User: The target is Apoptosis inhibitor 5: MPTVEELYRNYGILADATEQVGQHKDAYQVILDGVKGGTKEKKLAAQFIQKFFKHFPELADSAINAQLDLCEDEDVSIRWQAIKELVPNRKRSMSRLYIVTLLI
The starting binder is a nanobody, numbered sequentially along its chain: QVQLVESGGGLVQPRGSLRLSCAASGFTIRSKVMSWYRQAPGKEREMVSTIVGGDDMTNYSDSVKGRFTISRDNAKNTVYLHMNSLKPEDTAVYYCNAYMGEGDPWGQGTQVTVSS

The predicted pose of the binder on its target:
Amino acid sequence: MPTVEELYRNYGILADATEQVGQHKDAYQVILDGVKGGTKEKKLAAQFIQKFFKHFPELADSAINAQLDLCEDEDVSIRWQAIKELVPNRKRSMSRLYIVTLLI
Amino acid sequence: QVQLVESGGGLVQPRGSLRLSCAASGFTIRSKVMSWYRQAPGKEREMVSTIVGGDDMTNYSDSVKGRFTISRDNAKNTVYLHMNSLKPEDTAVYYCNAYMGEGDPWGQGTQVTVSS
């Protein structure tokens, strides 16, 4: 299971990749695996999954399931964090995807 | 050459305030995860705060939440840690770090001492 520091490091790999983000599927998978961690890891995963979601269509189902697992977590603070990340952002033209993600 | 330089530490009384700075060179901080860590004598280094990318997502350890604020100035390529309501247990060397895909640069640290 990834630690907080491993989650930040793999986020860094994706953030540094610029136009080549999609080539780093392994780093995104580490972020998805954060949903299996402790409270701090789950809160970070809840924040990071959506940030790079559009770059990994082949992992879209896994990412949606990971976020939904966090929305159903036993800890209310994790549920709140995960649901908050699903709220539409005006800088993101993904209102339909947000609605689909919320209903699944 | 990638480098991080911390400054702004010093001796301060309890409930006082300090602002730490972390100047980056050799890379831009705009898209990076930037963090503050601290290490007290005889203890392991611990994460204090992070700021993520251009969205300014911030996280804080429980011990500093509500008292410390992380921020950045992309034009100056500098990250700040605004420390308020300082306590003796905040005494430590404070380090700046950037999470990068190849090796994470660290600064040399700046000492913060909160007298009793």

Model: All structures and outcomes here are computed predictions, untested by experiment.

User: The first round is K32N/G53S/Y99N. Binder K32 forms a salt bridge with target D16, G53 grazes target Y11, and Y99 rests against target Y8 and R9. Tell me what these edits do to affinity.

Model: They lower predicted affinity, and the starting design remains the current lead. No reliable pose emerges. Losing the charge pair or the aromatic ring could matter, but the effects cannot be separated.

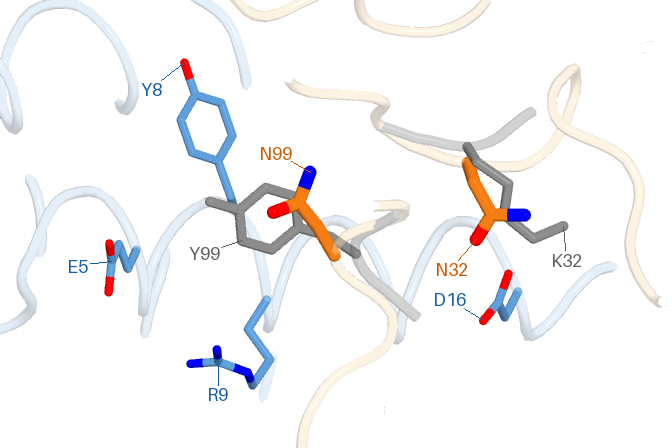
Y99N and K32N overlaid on the earlier pose near target E5, Y8, R9 and D16, with old side chains gray, new ones orange and target residues blue. Dashes in these pictures mark polar contacts in a single prediction; the text follows the consensus of the predictions, so the two can differ.

User: After Y99D alone, replacing that CDR3 ring against target Y8 and R9, how well does the nanobody bind?

Model: Less well than before, by prediction, with no dependable placement. Aspartate could pair with arginine, so the loss suggests this spot needs the ring's broad surface more than a charge.

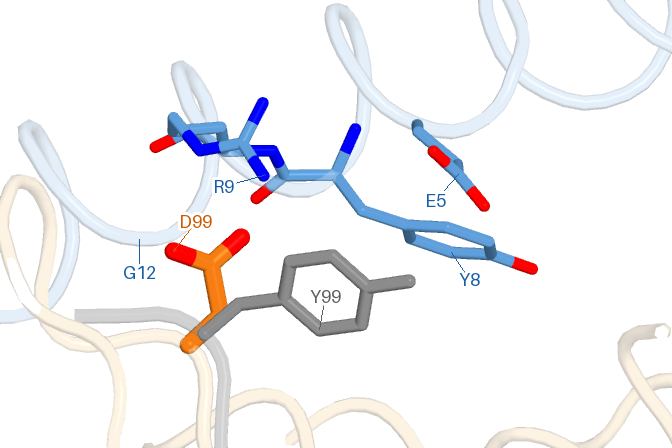
Y99D overlaid on the earlier pose near target E5, Y8, R9 and G12.

User: Binder S31 skims target Y11 and A15, while D55 and D104 form salt bridges with target K51 and R9, respectively. In what direction, if any, would S31N/D55K/D104S move binding?

Model: Sharply downward in the prediction, leaving the pose uncertain. Removing both acids, and putting a lysine near target K51, probably spoils the charge match.

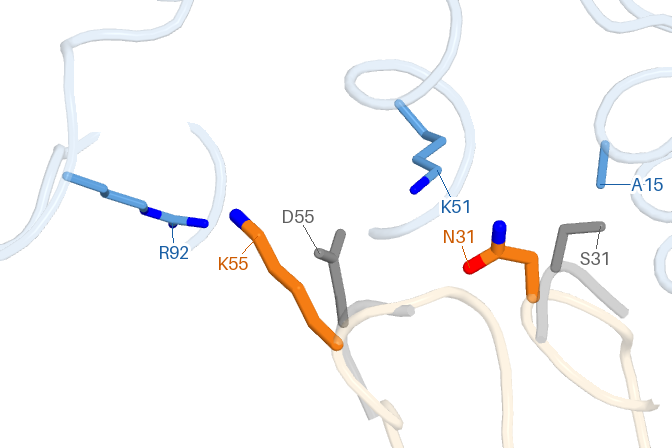
D55K and S31N with target A15, K51 and R92.

User: Is the D104E variant, which lengthens the acid paired with target R9, going to bind worse?

Model: No, it is predicted to bind better and becomes the current lead. E104 keeps the salt bridge and also lies against target R9. The extra methylene likely supplies reach and contact surface.

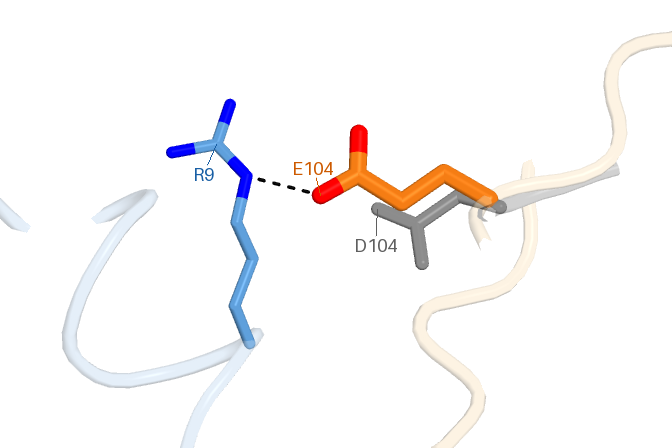
D104E with target R9.

User: In CDR2, D55 pairs with target K51. In which direction does D55T push binding?

Model: Downward, as modelled. T55 only brushes target Y11 and K51. Binder G53 gains a backbone hydrogen bond to target Y11, and M57 meets target L44, but M47 leaves target V4 and Y8, and T50 loses its hydrogen bond to target Y8. The salt bridge may help seat this whole face.

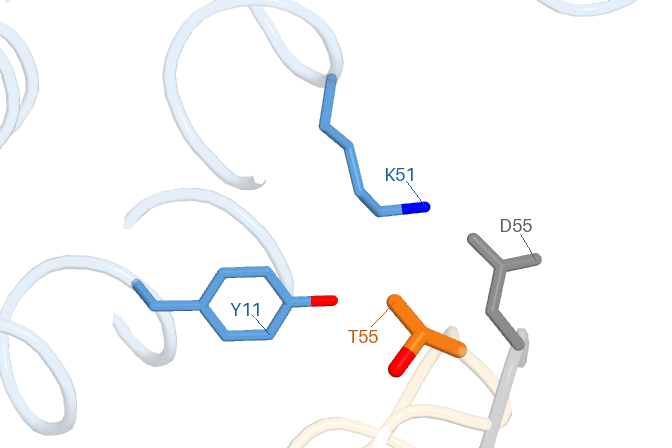
D55T with target Y11 and K51.

User: What does E104S, replacing the glutamate paired with target R9, do to the strength of the complex?

Model: It greatly weakens the predicted complex, and no convincing pose remains. Serine is probably too short, and lacks the charge, to hold target R9.

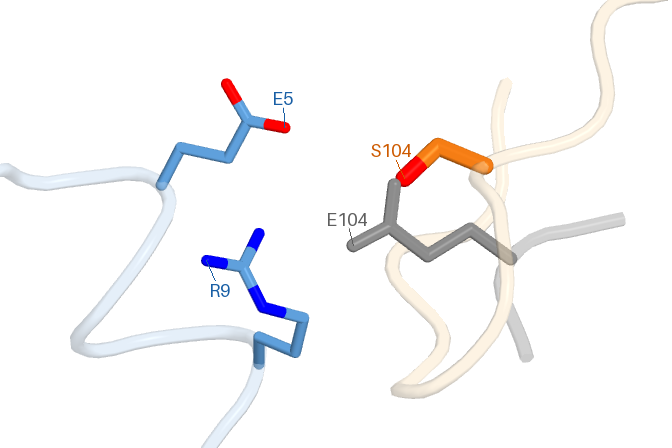
E104S with target E5 and R9.

User: G53 in CDR2 has only a glancing contact with target Y11. Tell me what G53Y does to affinity.

Model: It lowers computed affinity. Y53 leans on target K51, but binder M47 loses target V4. The loop may need glycine's small size or flexibility.

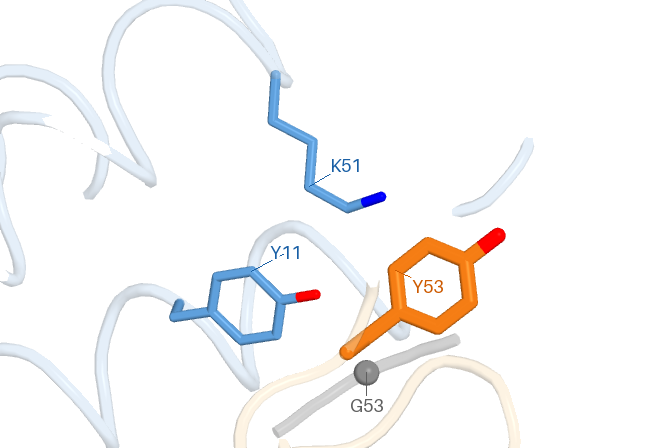
G53Y with target Y11 and K51.

User: After E104R, which reverses the charge facing target R9, how well does the nanobody bind?

Model: Probably less well than the current lead, the prediction says. R104 bridges to target E5 instead, while binder K32 loses its packing against target D16, and M47 loses target V4 and Y8. Switching partners seems to cost contacts elsewhere.

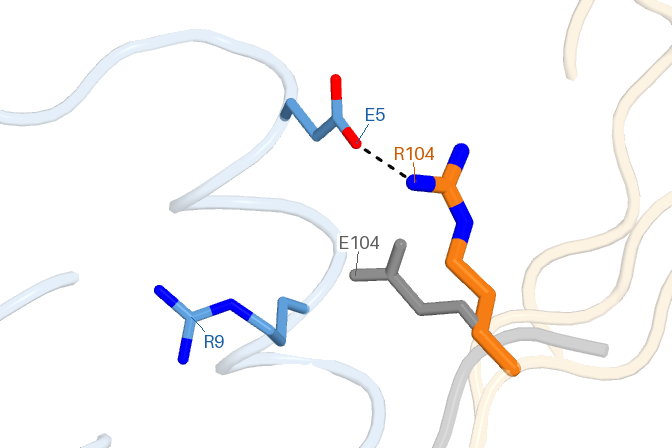
E104R with target E5 and R9.

User: Binder T50 and N59 both hydrogen-bond to target Y8, and E104 holds target R9. Which way, if any, would T50I/N59A/E104A move binding?

Model: Steeply downward, by prediction, without a trustworthy pose. None of the new side chains can make those polar interactions. Losing E104 might be enough, so the cost of the CDR2 edits is unclear.

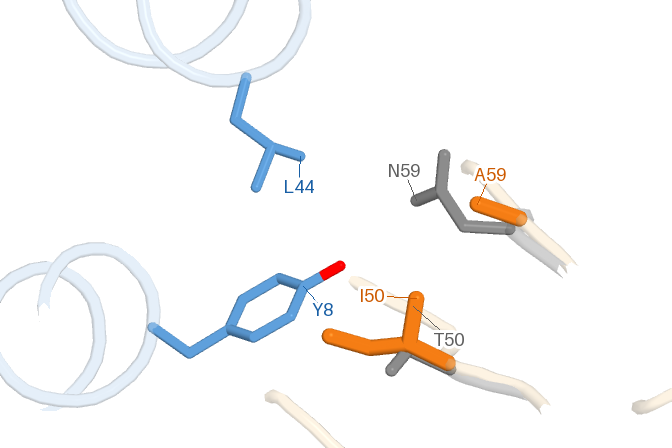
T50I and N59A overlaid on the earlier pose near target Y8 and L44.

User: M100 in CDR3 hardly reaches target G12 and D16. Is the M100Y variant going to bind worse?

Model: Yes, it is expected to. Y100 is just as peripheral, while binder T50 loses its hydrogen bond to target Y8 and E104 its packing against target R9. The bulky ring may shift the loop.

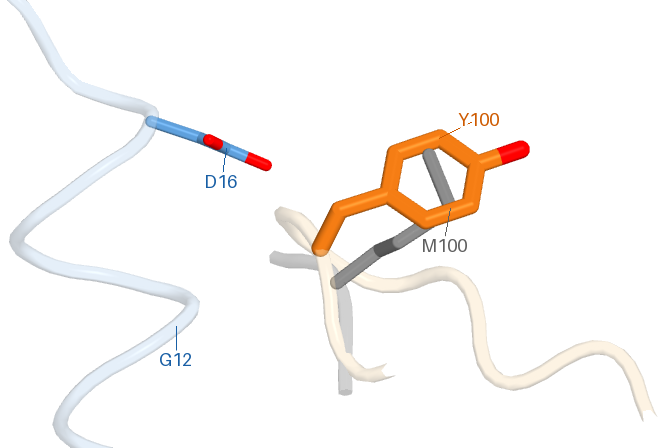
M100Y with target G12 and D16.

User: Binder S31 grazes target Y11 and A15, Y99 covers target Y8 and R9, and E104 pairs with that arginine. In which direction does S31F/Y99V/E104T push binding?

Model: Far downward in the prediction, with no settled arrangement. Changing both partners of target R9 is a plausible cause, though this round isolates neither.

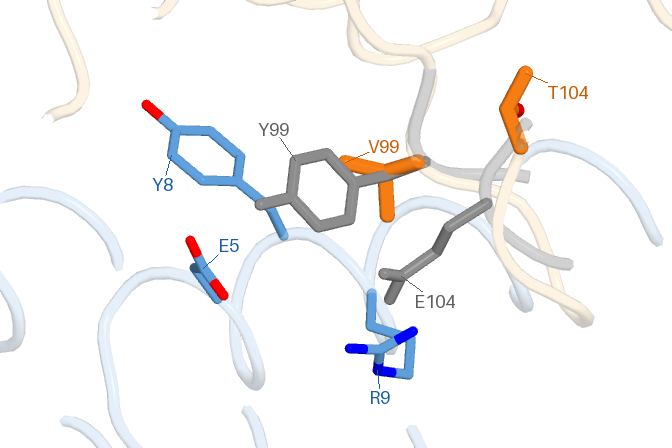
Y99V and E104T with target E5, Y8 and R9.

User: What does M100L, at the methionine skimming target G12 and D16, do to the strength of the complex?

Model: It strengthens the modelled complex and joins D104E in the current lead. L100 touches the same residues just as lightly, so contacts do not explain the gain. A compact, branched hydrophobic side chain may steady CDR3.

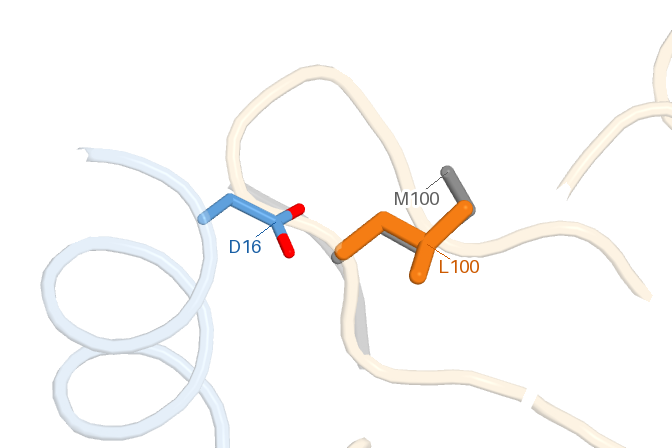
M100L with target D16.

User: Binder S31 brushes target Y11, V52 nestles against target Y8, Y11 and F48, and Y99 meets target Y8 and R9. Tell me what S31G/V52F/Y99F does to affinity.

Model: It lowers predicted affinity. G31 stays marginal, F99 keeps the tyrosine's partners, and F52 trades target Y11 for L44. Binder T50 loses its hydrogen bond to target Y8, and M57 leaves target K51. The added bulk may displace neighbors, but no edit can be singled out.

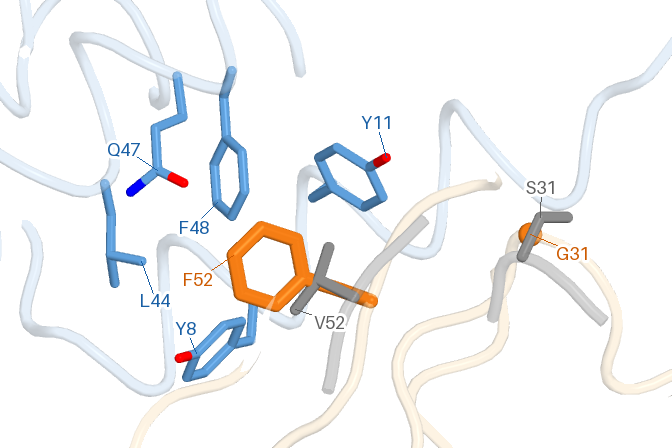
V52F and S31G with target Y8, Y11, L44, Q47 and F48.

User: After V52F alone, at the valine against target Y8, Y11 and F48, how well does the nanobody bind?

Model: Much less well, as computed, and it finds no reliable pose. With the surrounding loops unchanged, phenylalanine may fit poorly among those aromatic rings.

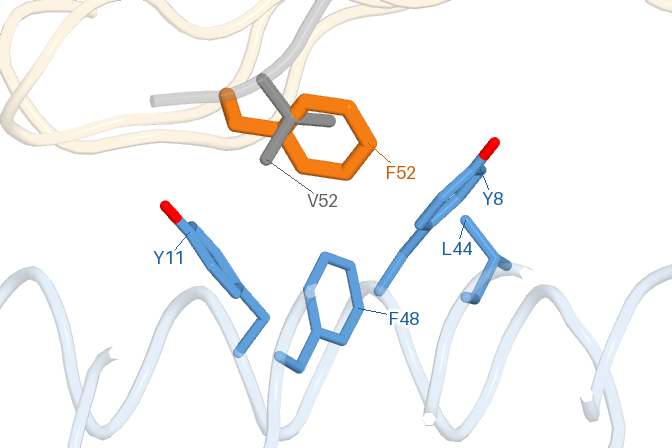
V52F with target Y8, Y11, L44 and F48.

User: Binder L100 lightly touches target G12 and D16. In what direction, if any, would L100N move binding?

Model: Strongly downward in the prediction, with the placement unresolved. Asparagine is close to leucine in size but polar, which suggests that hydrophobic character here supports the loop.

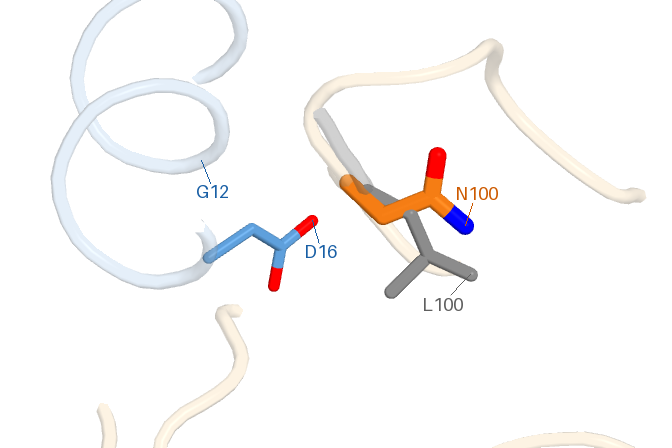
L100N with target G12 and D16.

User: With L100 now present, binder G53 still skims target Y11. Is G53Y going to bind worse on this background?

Model: Yes, worse by prediction. Y53 again lies against target K51, while binder D55 and M57 lose their hold on that lysine and M47 loses target V4. The ring apparently competes with existing contacts.

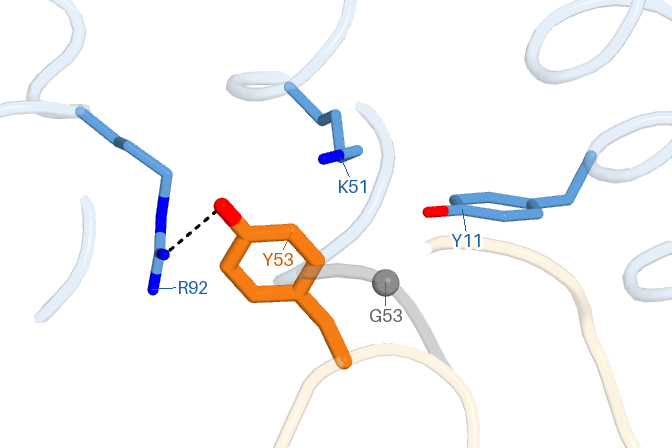
G53Y with target Y11, K51 and R92.

User: In which direction does L100Q, replacing the leucine that grazes target G12 and D16, push binding?

Model: A long way downward, as modelled, with no credible pose. Glutamine resembles the original methionine in length, so polarity again looks like the problem.

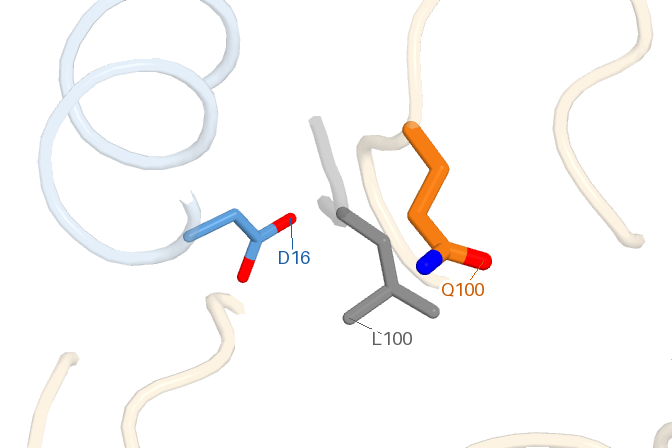
L100Q with target D16.

User: Binder V52 sits against target Y8, Y11 and F48, G54 has no consistent target contact, and Y99 meets target Y8 and R9. What does V52F/G54E/Y99F do to the strength of the complex?

Model: It strengthens the predicted complex, and this becomes the current lead. F52 keeps the valine's partners and adds target Q47, while F99 adds target E5. E54 has no lasting partner. It may reshape CDR2 to accommodate the ring, but the gain belongs to the combination.

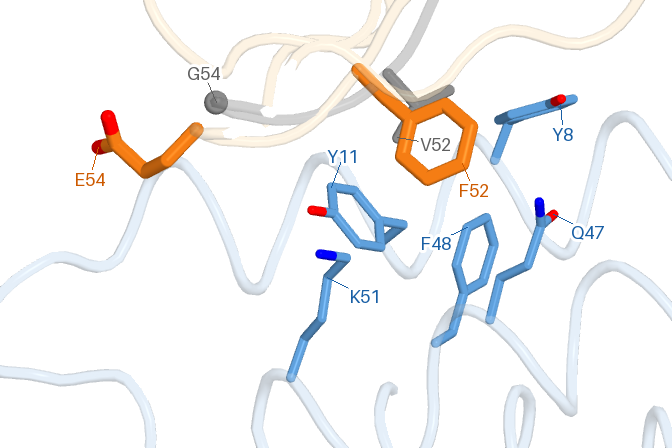
V52F and G54E with target Y8, Y11, Q47, F48 and K51.

User: Which design is best overall?

Model: The one carrying V52F/G54E/Y99F/M100L/D104E, which has a confidently modelled interface and is predicted to bind far better than the start: QVQLVESGGGLVQPRGSLRLSCAASGFTIRSKVMSWYRQAPGKEREMVSTIFGEDDMTNYSDSVKGRFTISRDNAKNTVYLHMNSLKPEDTAVYYCNAFLGEGEPWGQGTQVTVSS

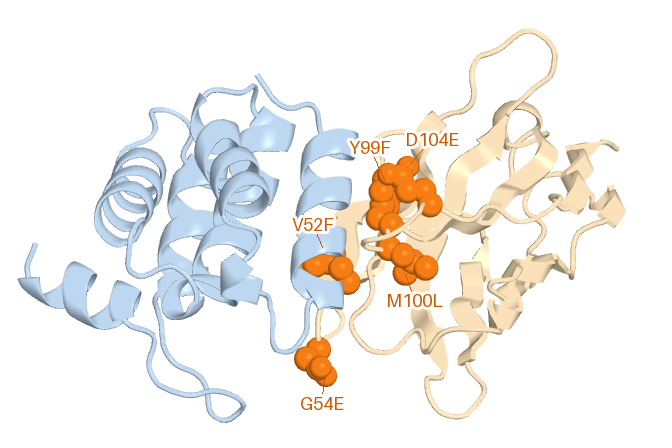
The final complex, with the target pale blue, the binder pale orange and side chains that differ from the start as orange spheres.

User: What does this target want from a binder?

Model: The predictions favor a hydrophobic center flanked by matching charges on this helical surface. Binder V33, M47, F52 and F99 surround target Y8, with F52 also reaching target Y11, Q47 and F48. Binder T50 and N59 hydrogen-bond to target Y8, Y37 to target E5, and the G101 backbone to target D16, which binder K32 also touches.

They favor acids at binder positions 55 and 104 to meet target K51 and R9, with glutamate best at 104, along with an aromatic ring at 99 and leucine at 100. They disfavor removing or reversing those charges, tyrosine at 53, and amides or tyrosine at 100. Phenylalanine at 52 is favored only when accompanied by both G54E and Y99F.